# Fitting an antibody to a FabA/FabZ dehydratase

A surface that mixes leucines and prolines with lysines, serines and exposed backbone poses an awkward chemical problem. A binder has to cover the nonpolar parts while finding partners for the polar groups it takes away from water. Here an antibody Fv faces such a site on the beta-hydroxyacyl-(acyl-carrier-protein) dehydratase, FabA/FabZ, from Pseudomonadota.

Target sequence: MADFHWIVPNDHPAFAGHFPGKPIVPGVVLLDRAILFAEQLLGQPNLAWQVGNAKFFSPVGPAENLIFALEAKASGSIAFTVRTADRDVASGSLKPPTP

Starting antibody: VH: EVQLVESGGGLVQPGGSLRLSCAASGFTLSNNIMNWVRQAPGKGLEWVGEIMYKRTSGTTHYAESVKGRFTISRDDSKNSLYLQMNSLKTEDTAVYYCARLAAGYIDYSGSGKNYKPWGQGTTVTVSS VL: DIVMTQTPLSLSVTPGQPASISCKSSQSVNEDDDWTYLNWVLQKPGQSPQRLIYEVSKRSSGVPDRFSGSGSGTDFTLKISRVEAEDVGVYYCMQQVDLITFGQGTKLEIK

Here is the predicted structure of the unmutated complex.
């Protein structure tokens, strides 16, 4: 299990379109972050990931401190959860390319 | 080109110790899940153990038949994997392979036909 | 531990004829309903093992399309549509969901 921290920027580019007057981090932004942290975990950038089962439990806004917990499996797939200090935000799984 | 080269095999008496090495080239070993697999003479493949990615604390897991006697480690500066074998038994006689078995990606270039996730093996004989 | 059971343990085939190898796991090898980590490995005489099939049915790079894998749950099959002389060796199924375990191996020979 490896933990990665991300504080949501107040001015994240996605907030303009999602949603005017009510900034919420899109699920795809959380997935992109999970992928970046998985690439850090493997020590390789720009992998062609497959996204497995992903669930989104709670909206997240500006300035929230997110904790991404990543767990590598013997298969090489990576399970992740995203939470704040007191609530679950998302969970899912990622599979790196097989050579 | 990805290569795995095992060494350190030999003849050892029961109760003895031996350390196997696996030198990796063409990829960063600590960024991968690495395995030891053995094959007794005339027998099938048997998984020995694994070491997880360095960044996940490098946790190790072992087959029950070797737990408590064998230890997997790595040396990042030499890009090498090790198998320390203690309290050896005649049943540990085998060819030992290091292998990259997990699906975790290691070579972005797409290695094609020349990709071989197994080494050539090193022979351990435990005999009086 | 997940026990992998192969049948048959030995197979003698006339060149050009099909071959089929069964692998049964003692429990599901589907990881969290996302992926099925069932692989097939070939060890040719005098050589190190090599991966043929991963994720049940996906061929590794350079593996001829006469090799195919199928199955689900606990029952899996490797098929060779037309056996060639270069296909001789020992075939293992392998799971990597809960640690790693191999089947006993199936020795393929040419008749």
């Amino acid at each position: 299990m490896a933990d990665f921290h991300w504080i949501v920027p107040n001015d994240h580019p996605a907030f303009a379109g999602h949603f005017p007057g009510k900034p919420i981090v899109p699920g795809v932004v959380l997935l992109d972050r999970a992928i970046l942290f998985a690439e850090q975990l493997l020590g390789q950038p720009n992998l062609a990931w497959q996204v497995g089962n992903a669930k989104f439990f709670s909206p997240v806004g500006p300035a929230e401190n997110l904790i991404f917990a990543l767990e590598a499996k013997a298969s090489g797939s990576i399970a992740f959860t995203v939470r704040t200090a007191d609530r679950d935000v998302a969970s899912g799984s990622l599979k790196p390319p097989t050579p | 080109e990805v290569q795995l080269v095992e060494s350190g095999g030999g003849l050892v008496q029961p109760g003895g110790s031996l350390r196997l090495s696996c030198a990796a080239s063409g990829f960063t070993l600590s960024n991968n899940i690495m395995n030891w697999v053995r094959q007794a003479p005339g027998k099938g493949l048997e998984w020995v153990g694994e070491i997880m990615y360095k960044r996940t604390s490098g946790t190790t897991h072992y087959a029950e038949s070797v737990k408590g006697r064998f230890t997997i480690s790595r040396d990042d500066s030499k890009n090498s994997l090790y198998l320390q074998m203690n309290s050896l038994k005649t049943e540990d006689t085998a060819v030992y392979y290091c292998a990259r078995l997990a699906a975790g990606y290691i070579d972005y270039s797409g290695s094609g036909k020349n990709y071989k996730p197994w080494g050539q093996g090193t022979t351990v004989t435990v005999s009086s | 531990d997940i026990v992998m059971t192969q049948t048959p343990l030995s197979l003698s085939v006339t060149p050009g004829q099909p071959a089929s190898i069964s692998c049964k796991s003692s429990q599901s090898v589907n990881e969290d309903d996302d992926w099925t980590y069932l692989n097939w490995v070939l060890q040719k005489p005098g050589q190190s093992p090599q991966r043929l099939i991963y994720e049940v049915s996906k061929r590794s790079s350079g593996v001829p399309d006469r090799f195919s894998g199928s199955g689900s749950g606990t029952d899996f099959t490797l098929k060779i549509s037309r056996v060639e002389a270069e296909d001789v060796g020992v075939y293992y199924c392998m799971q990597q969901v809960d640690l790693i375990t191999f089947g006993q191996g199936t020795k393929l020979e040419i008749k």

Antibody residues are labelled VH or VL, and unlabelled residues belong to the target. Numbering is sequential along each chain and follows no antibody scheme. All structures and effects on binding are computed from a model's assessment of the interface, and none is measured.

At the start, VH lies against the helix at Q40 to L42 and the stretch from A72 to S75, while VL covers the strands at Q50 to G52 and S93 to K95. Both chains reach the target's C-terminal tail. Each round compares one mutation with the parent, meaning the best design so far.

## Round 1: VL E55->K

For VL E55->K, the predicted verdict is a large loss. In the parent, this CDR-L2 glutamate rests against K95 and forms a salt bridge with it. Lysine would put like charges together, a plausible cause, although the variant cannot be placed reliably on the target. The parent stays.

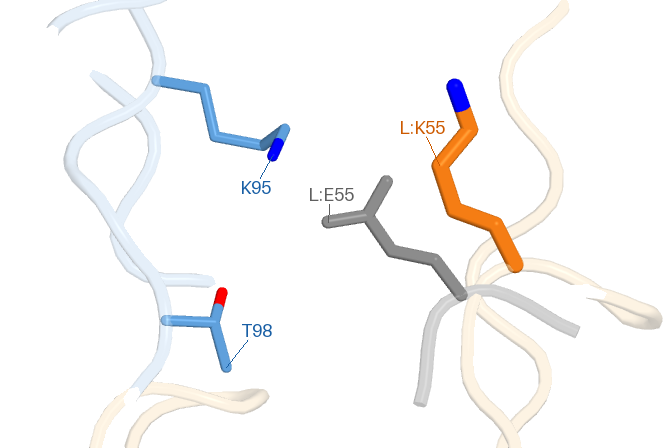
VL E55->K overlaid on the parent's pose near target K95 and T98, with the old side chain gray, the new one orange and target residues blue. Dashes in these pictures mark polar contacts in a single prediction; the text follows the consensus of the predictions, so the two can differ.

## Round 2: VL V56->A

The VL V56->A variant is predicted to bind better than the parent, and replaces it. Neither side chain at this CDR-L2 position touches the target consistently, so the effect is probably indirect. The VH G104 backbone gains hydrogen bonds to Q44 and the P97 backbone, and VH I106 meets L47. Meanwhile, VH I33 leaves A74, and VL E31 loses hydrogen bonds to S75 and S77.

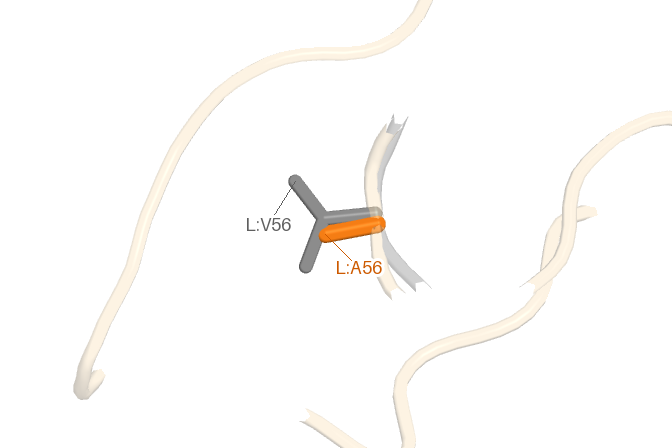
VL V56->A, with no target residue near enough to draw.

## Round 3: VL Y37->W

If you make VL Y37->W, predicted binding goes up, and the mutation is carried forward. The CDR-L1 tyrosine lies against S75 and hydrogen-bonds to S77, whereas tryptophan spreads across S75, S77 and K95. Its broader ring probably fills this space better. Nearby, VL E31 regains its hydrogen bond to S77, and VL W35 forms one to Q50.

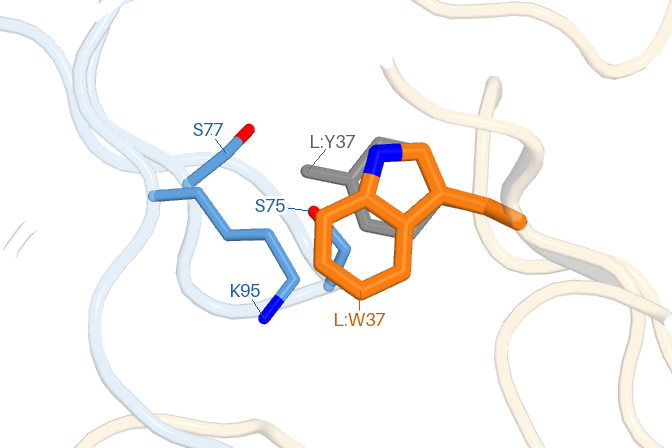
VL Y37->W beside target S75, S77 and K95.

## Round 4: VH K113->N

VH K113->N scores as a large predicted loss and is dropped. Neither residue at this CDR-H3 position makes a lasting target contact, so direct interactions do not explain the result. VH G104 loses its hydrogen bonds to Q44 and P97, suggesting that the lysine helps set the loop's shape.

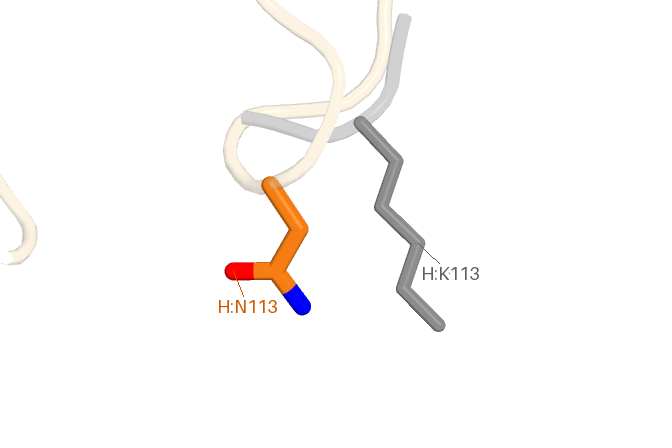
VH K113->N, with no target residue within drawing range.

## Round 5: VL I100->M

Against this target, VL I100->M is modelled as a far worse binder than the parent. The CDR-L3 isoleucine touches A74. Methionine loses that contact, and VL W35 loses its hydrogen bond to Q50. Both side chains are nonpolar, but the stiffer, branched isoleucine may hold the local packing together. It stays.

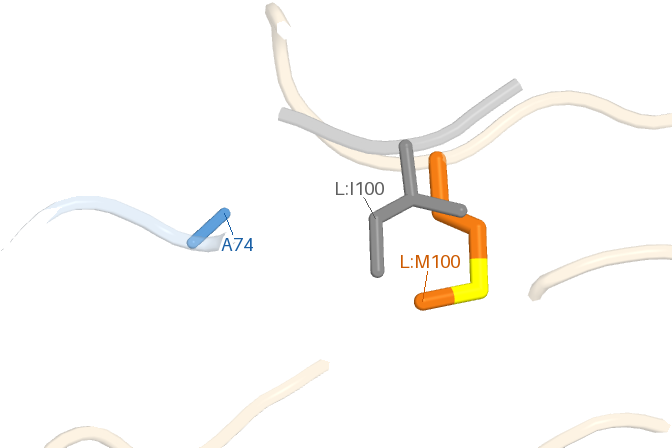
VL I100->M near target A74.

## Round 6: VL W37->Q

Make VL W37->Q, and expected binding falls sharply. Glutamine touches and hydrogen-bonds to S75 but gives up the ring's contacts with S77 and K95. New polar interactions elsewhere, including a salt bridge from VL D32 to K73, do not compensate. Together with the tyrosine comparison, this suggests that broad aromatic coverage matters here. Tryptophan is retained.

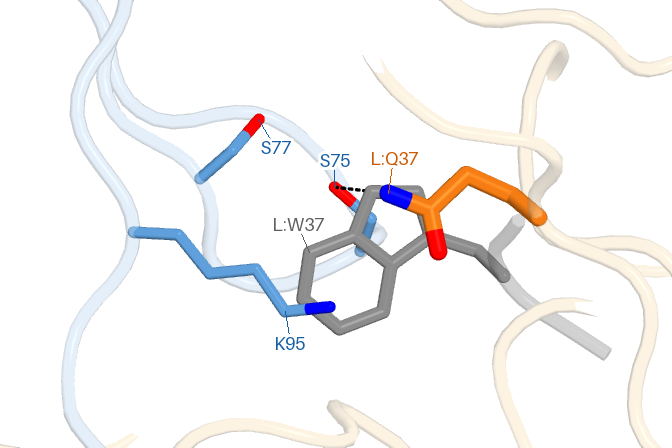
VL W37->Q beside target S75, S77 and K95.

## Round 7: VL E55->L

The computed verdict on VL E55->L is a large loss. Leucine cannot form the salt bridge to K95 and only grazes T98. VL E31 and VL D32 pair with K95 instead, without rescuing the variant. Since a neutral residue also fares badly, repulsion is probably only part of the story in round 1. Glutamate stays.

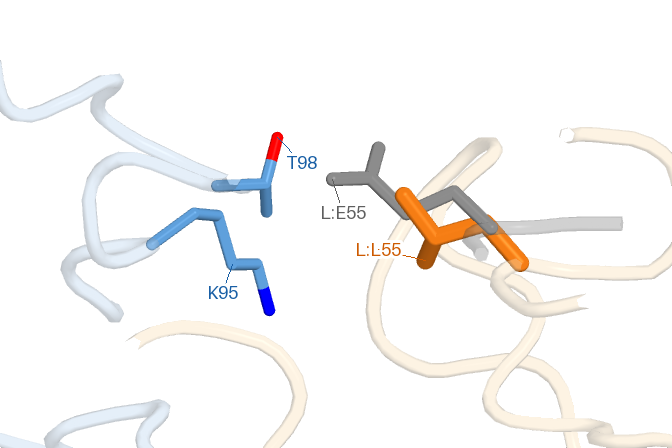
VL E55->L near target K95 and T98.

## Round 8: VL Y54->E

The VL Y54->E variant is predicted to bind far worse than the parent and is set aside. This framework tyrosine rests on T98, which glutamate hardly reaches, and VH A103 also loses contact with T98. A flexible, charged side chain seems a poor substitute for a ring that supports the target's tail.

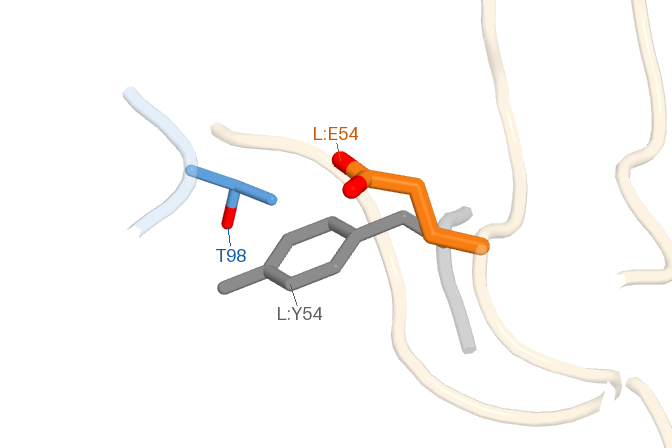
VL Y54->E beside target T98.

## Round 9: VH Y53->F

With VH Y53->F, modelled binding drops steeply, so tyrosine stays. Both CDR-H2 rings lie against L42 and A72, and these contacts do not explain why the hydroxyl matters. Further away, VH G104 loses its hydrogen bond to Q44, and VH I106 moves from L47 to L42 and Q44.

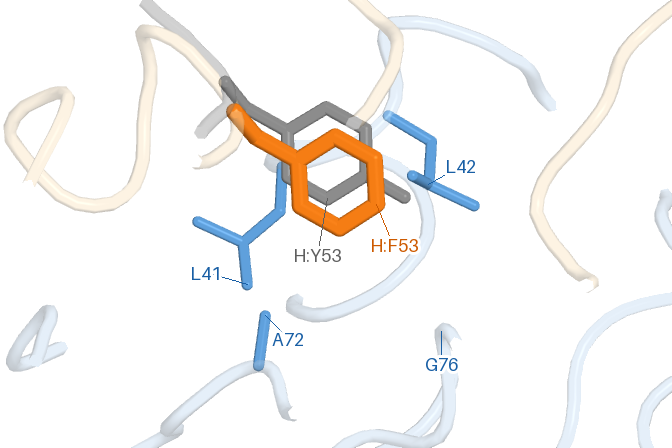
VH Y53->F among target L41, L42, A72 and G76.

## Round 10: VL W35->S

VL W35->S comes out as a large predicted loss. The CDR-L1 tryptophan spans Q50 to G52 and S93 to K95, and hydrogen-bonds to Q50. With serine, no dependable binding arrangement emerges. So small a side chain presumably cannot cover both strands, and the parent stands.

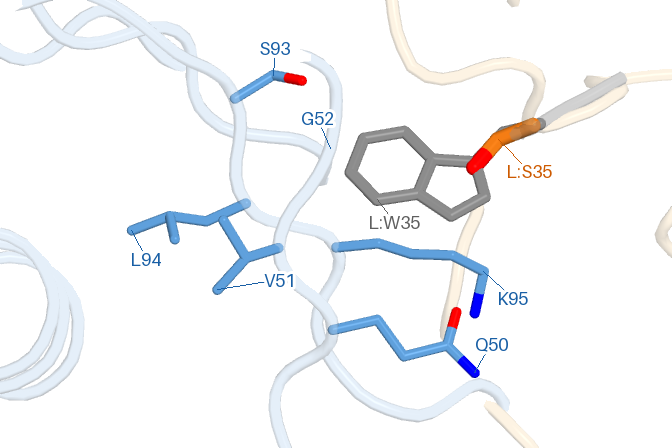
VL W35->S overlaid on the parent's pose, with target Q50 to G52 and S93 to K95.

## Round 11: VH M52->N

VH M52->N gives a better predicted binder, which becomes the parent. The CDR-H2 methionine leans on A72 and K73, whereas asparagine hydrogen-bonds to the A72 backbone. A short amide probably suits this spot because it gives exposed backbone a polar partner. The gain comes even though VH E50 leaves A74 and VL K58 approaches the like-charged K95.

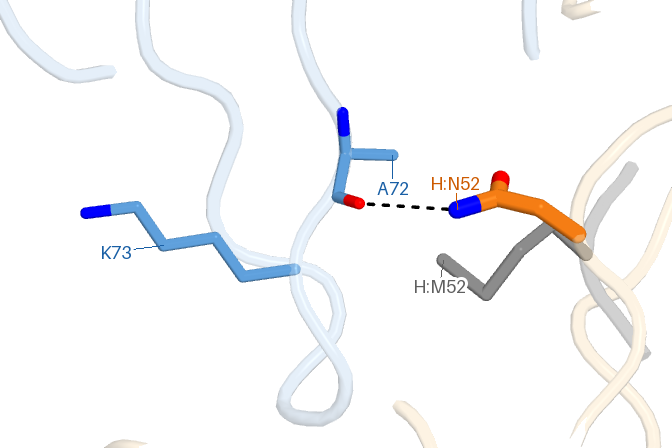
VH M52->N beside target A72 and K73.

## Round 12: VH G104->F

If you introduce VH G104->F, predicted binding goes far down. Phenylalanine reaches L42 and P96, but glycine's backbone hydrogen bonds to Q44 and P97 disappear, and VH I106 leaves L47. Glycine, which is kept, may allow a close approach or a backbone shape that a bulky residue prevents.

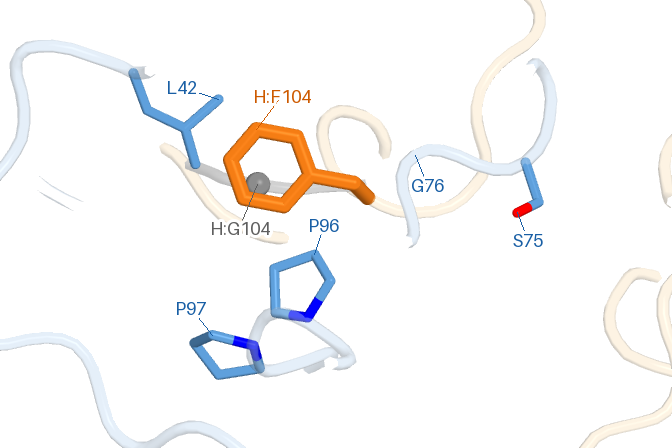
VH G104->F among target L42, S75, G76, P96 and P97.

## Round 13: VL E31->D

For VL E31->D, the predicted verdict is neutral, and the parent is unchanged. Glutamate makes a salt bridge to K73 and a hydrogen bond to S77, while the shorter aspartate holds neither. VL D33 picks up contacts with G52 and N53 as VL D34 releases N53, so CDR-L1 may compensate by rearranging.

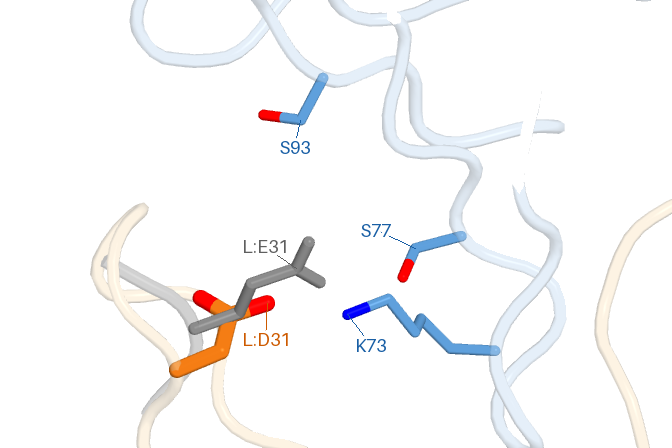
VL E31->D near target K73, S77 and S93.

## Round 14: VH I33->L

The VH I33->L variant is expected to bind about as well as the parent, which stays. In CDR-H1, isoleucine only brushes A72, K73 and G76, and leucine similarly skims A72, K73 and A74. Such loose contact may explain the tolerance, although some interactions elsewhere are lost, including the hydrogen bond from VH G104 to Q44.

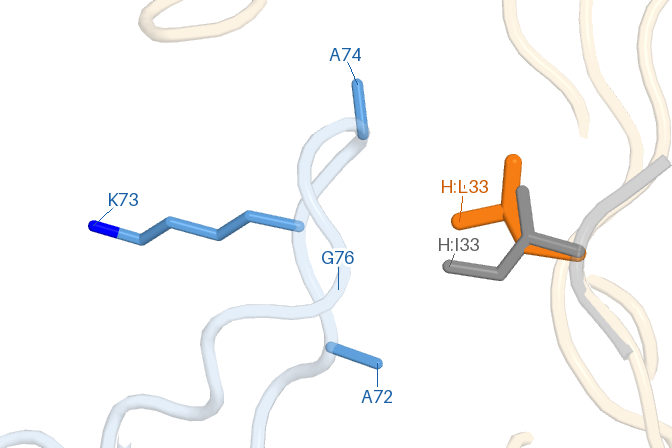
VH I33->L near target A72, K73, A74 and G76.

## Round 15: VH Y108->W

Make VH Y108->W, and computed binding goes down. This CDR-H3 tyrosine has no persistent target contact in the parent. Tryptophan reaches Q44, but hydrogen bonds from VH G104 to Q44 and from VL R51 to the P99 backbone are lost. The larger ring may disturb how the loop sits, and it is not kept.

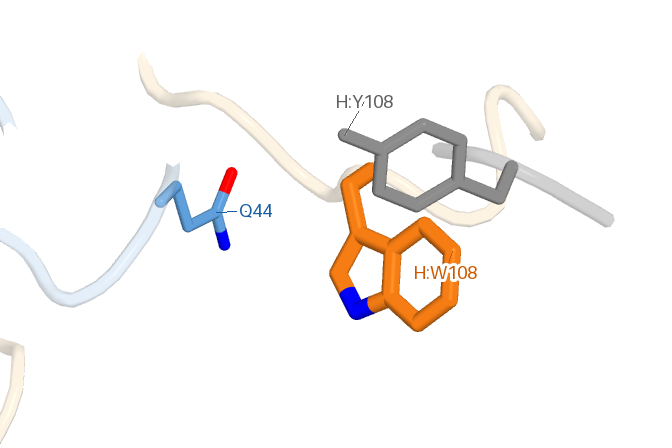
VH Y108->W near target Q44, with the parent overlaid on the variant's pose.

## Round 16: VL E55->D

VL E55->D is scored as neutral for predicted binding, so glutamate remains. Aspartate preserves the salt bridge to K95 while giving up glutamate's packing against it. Set beside lysine and leucine, this points to negative charge as the main requirement, with length mattering less.

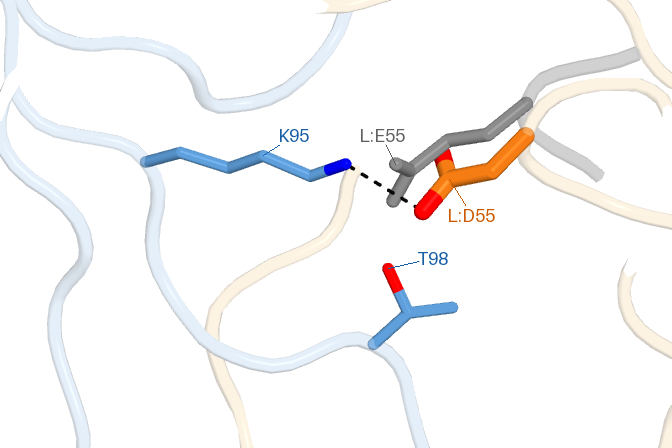
VL E55->D near target K95 and T98.

## Round 17: VH A103->T

The VH A103->T variant is a worse predicted binder than the parent and is not adopted. Its backbone still hydrogen-bonds to that of S75, but alanine's contact with T98 is gone, and neighbouring VH G104 loses its bonds to Q44 and P97. Threonine's branching may crowd this stretch of CDR-H3.

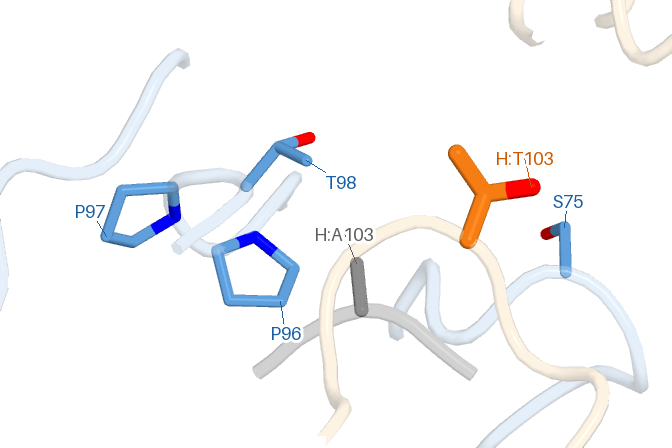
VH A103->T among target S75, P96, P97 and T98.

## VH M52->N/VL Y37->W/VL V56->A

The best design in the series carries VH M52->N/VL Y37->W/VL V56->A. It ranks far above the start in predicted binding, and its interface is modelled with confidence.

Its sequence: VH: EVQLVESGGGLVQPGGSLRLSCAASGFTLSNNIMNWVRQAPGKGLEWVGEINYKRTSGTTHYAESVKGRFTISRDDSKNSLYLQMNSLKTEDTAVYYCARLAAGYIDYSGSGKNYKPWGQGTTVTVSS VL: DIVMTQTPLSLSVTPGQPASISCKSSQSVNEDDDWTWLNWVLQKPGQSPQRLIYEASKRSSGVPDRFSGSGSGTDFTLKISRVEAEDVGVYYCMQQVDLITFGQGTKLEIK

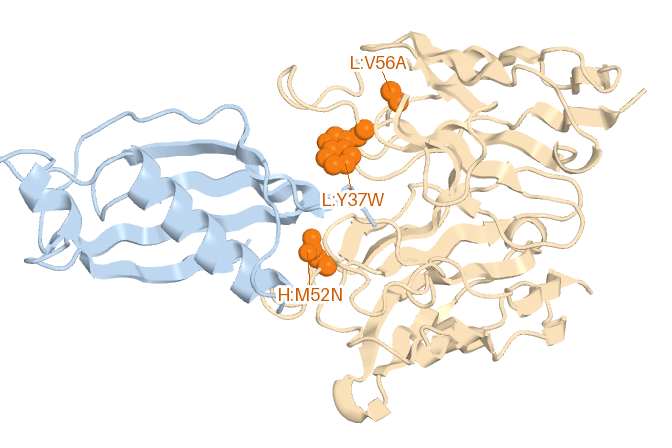
The whole final complex, with the target pale blue, the antibody pale orange and the side chains that differ from the start as orange spheres.

## What this target wants

On VL, the predictions favor broad aromatic surfaces alongside a well-placed acid. VL W35 covers the strands around G52 and L94, VL W37 spans S75, S77 and K95, and VL Y54 supports T98. Either glutamate or aspartate at VL position 55 can pair with K95. Isoleucine is preferred over methionine at VL position 100, and alanine over valine at VL position 56, the latter apparently through an indirect effect.

On VH, they favor small residues that hydrogen-bond to the target's backbone: VH N52 to A72, VH A103 to S75, and VH G104 to P97. They also favor keeping VH Y53 and VH K113, for reasons the direct contacts leave unclear. VL position 31 and VH position 33 tolerate the conservative swaps tried.

The models argue against removing the negative charge at VL position 55, trading the VL rings for smaller polar residues, or adding bulk at VH positions 103, 104 and 108. In that loop, each larger side chain tried costs backbone hydrogen bonding and lowers predicted binding, even when it makes a new contact of its own.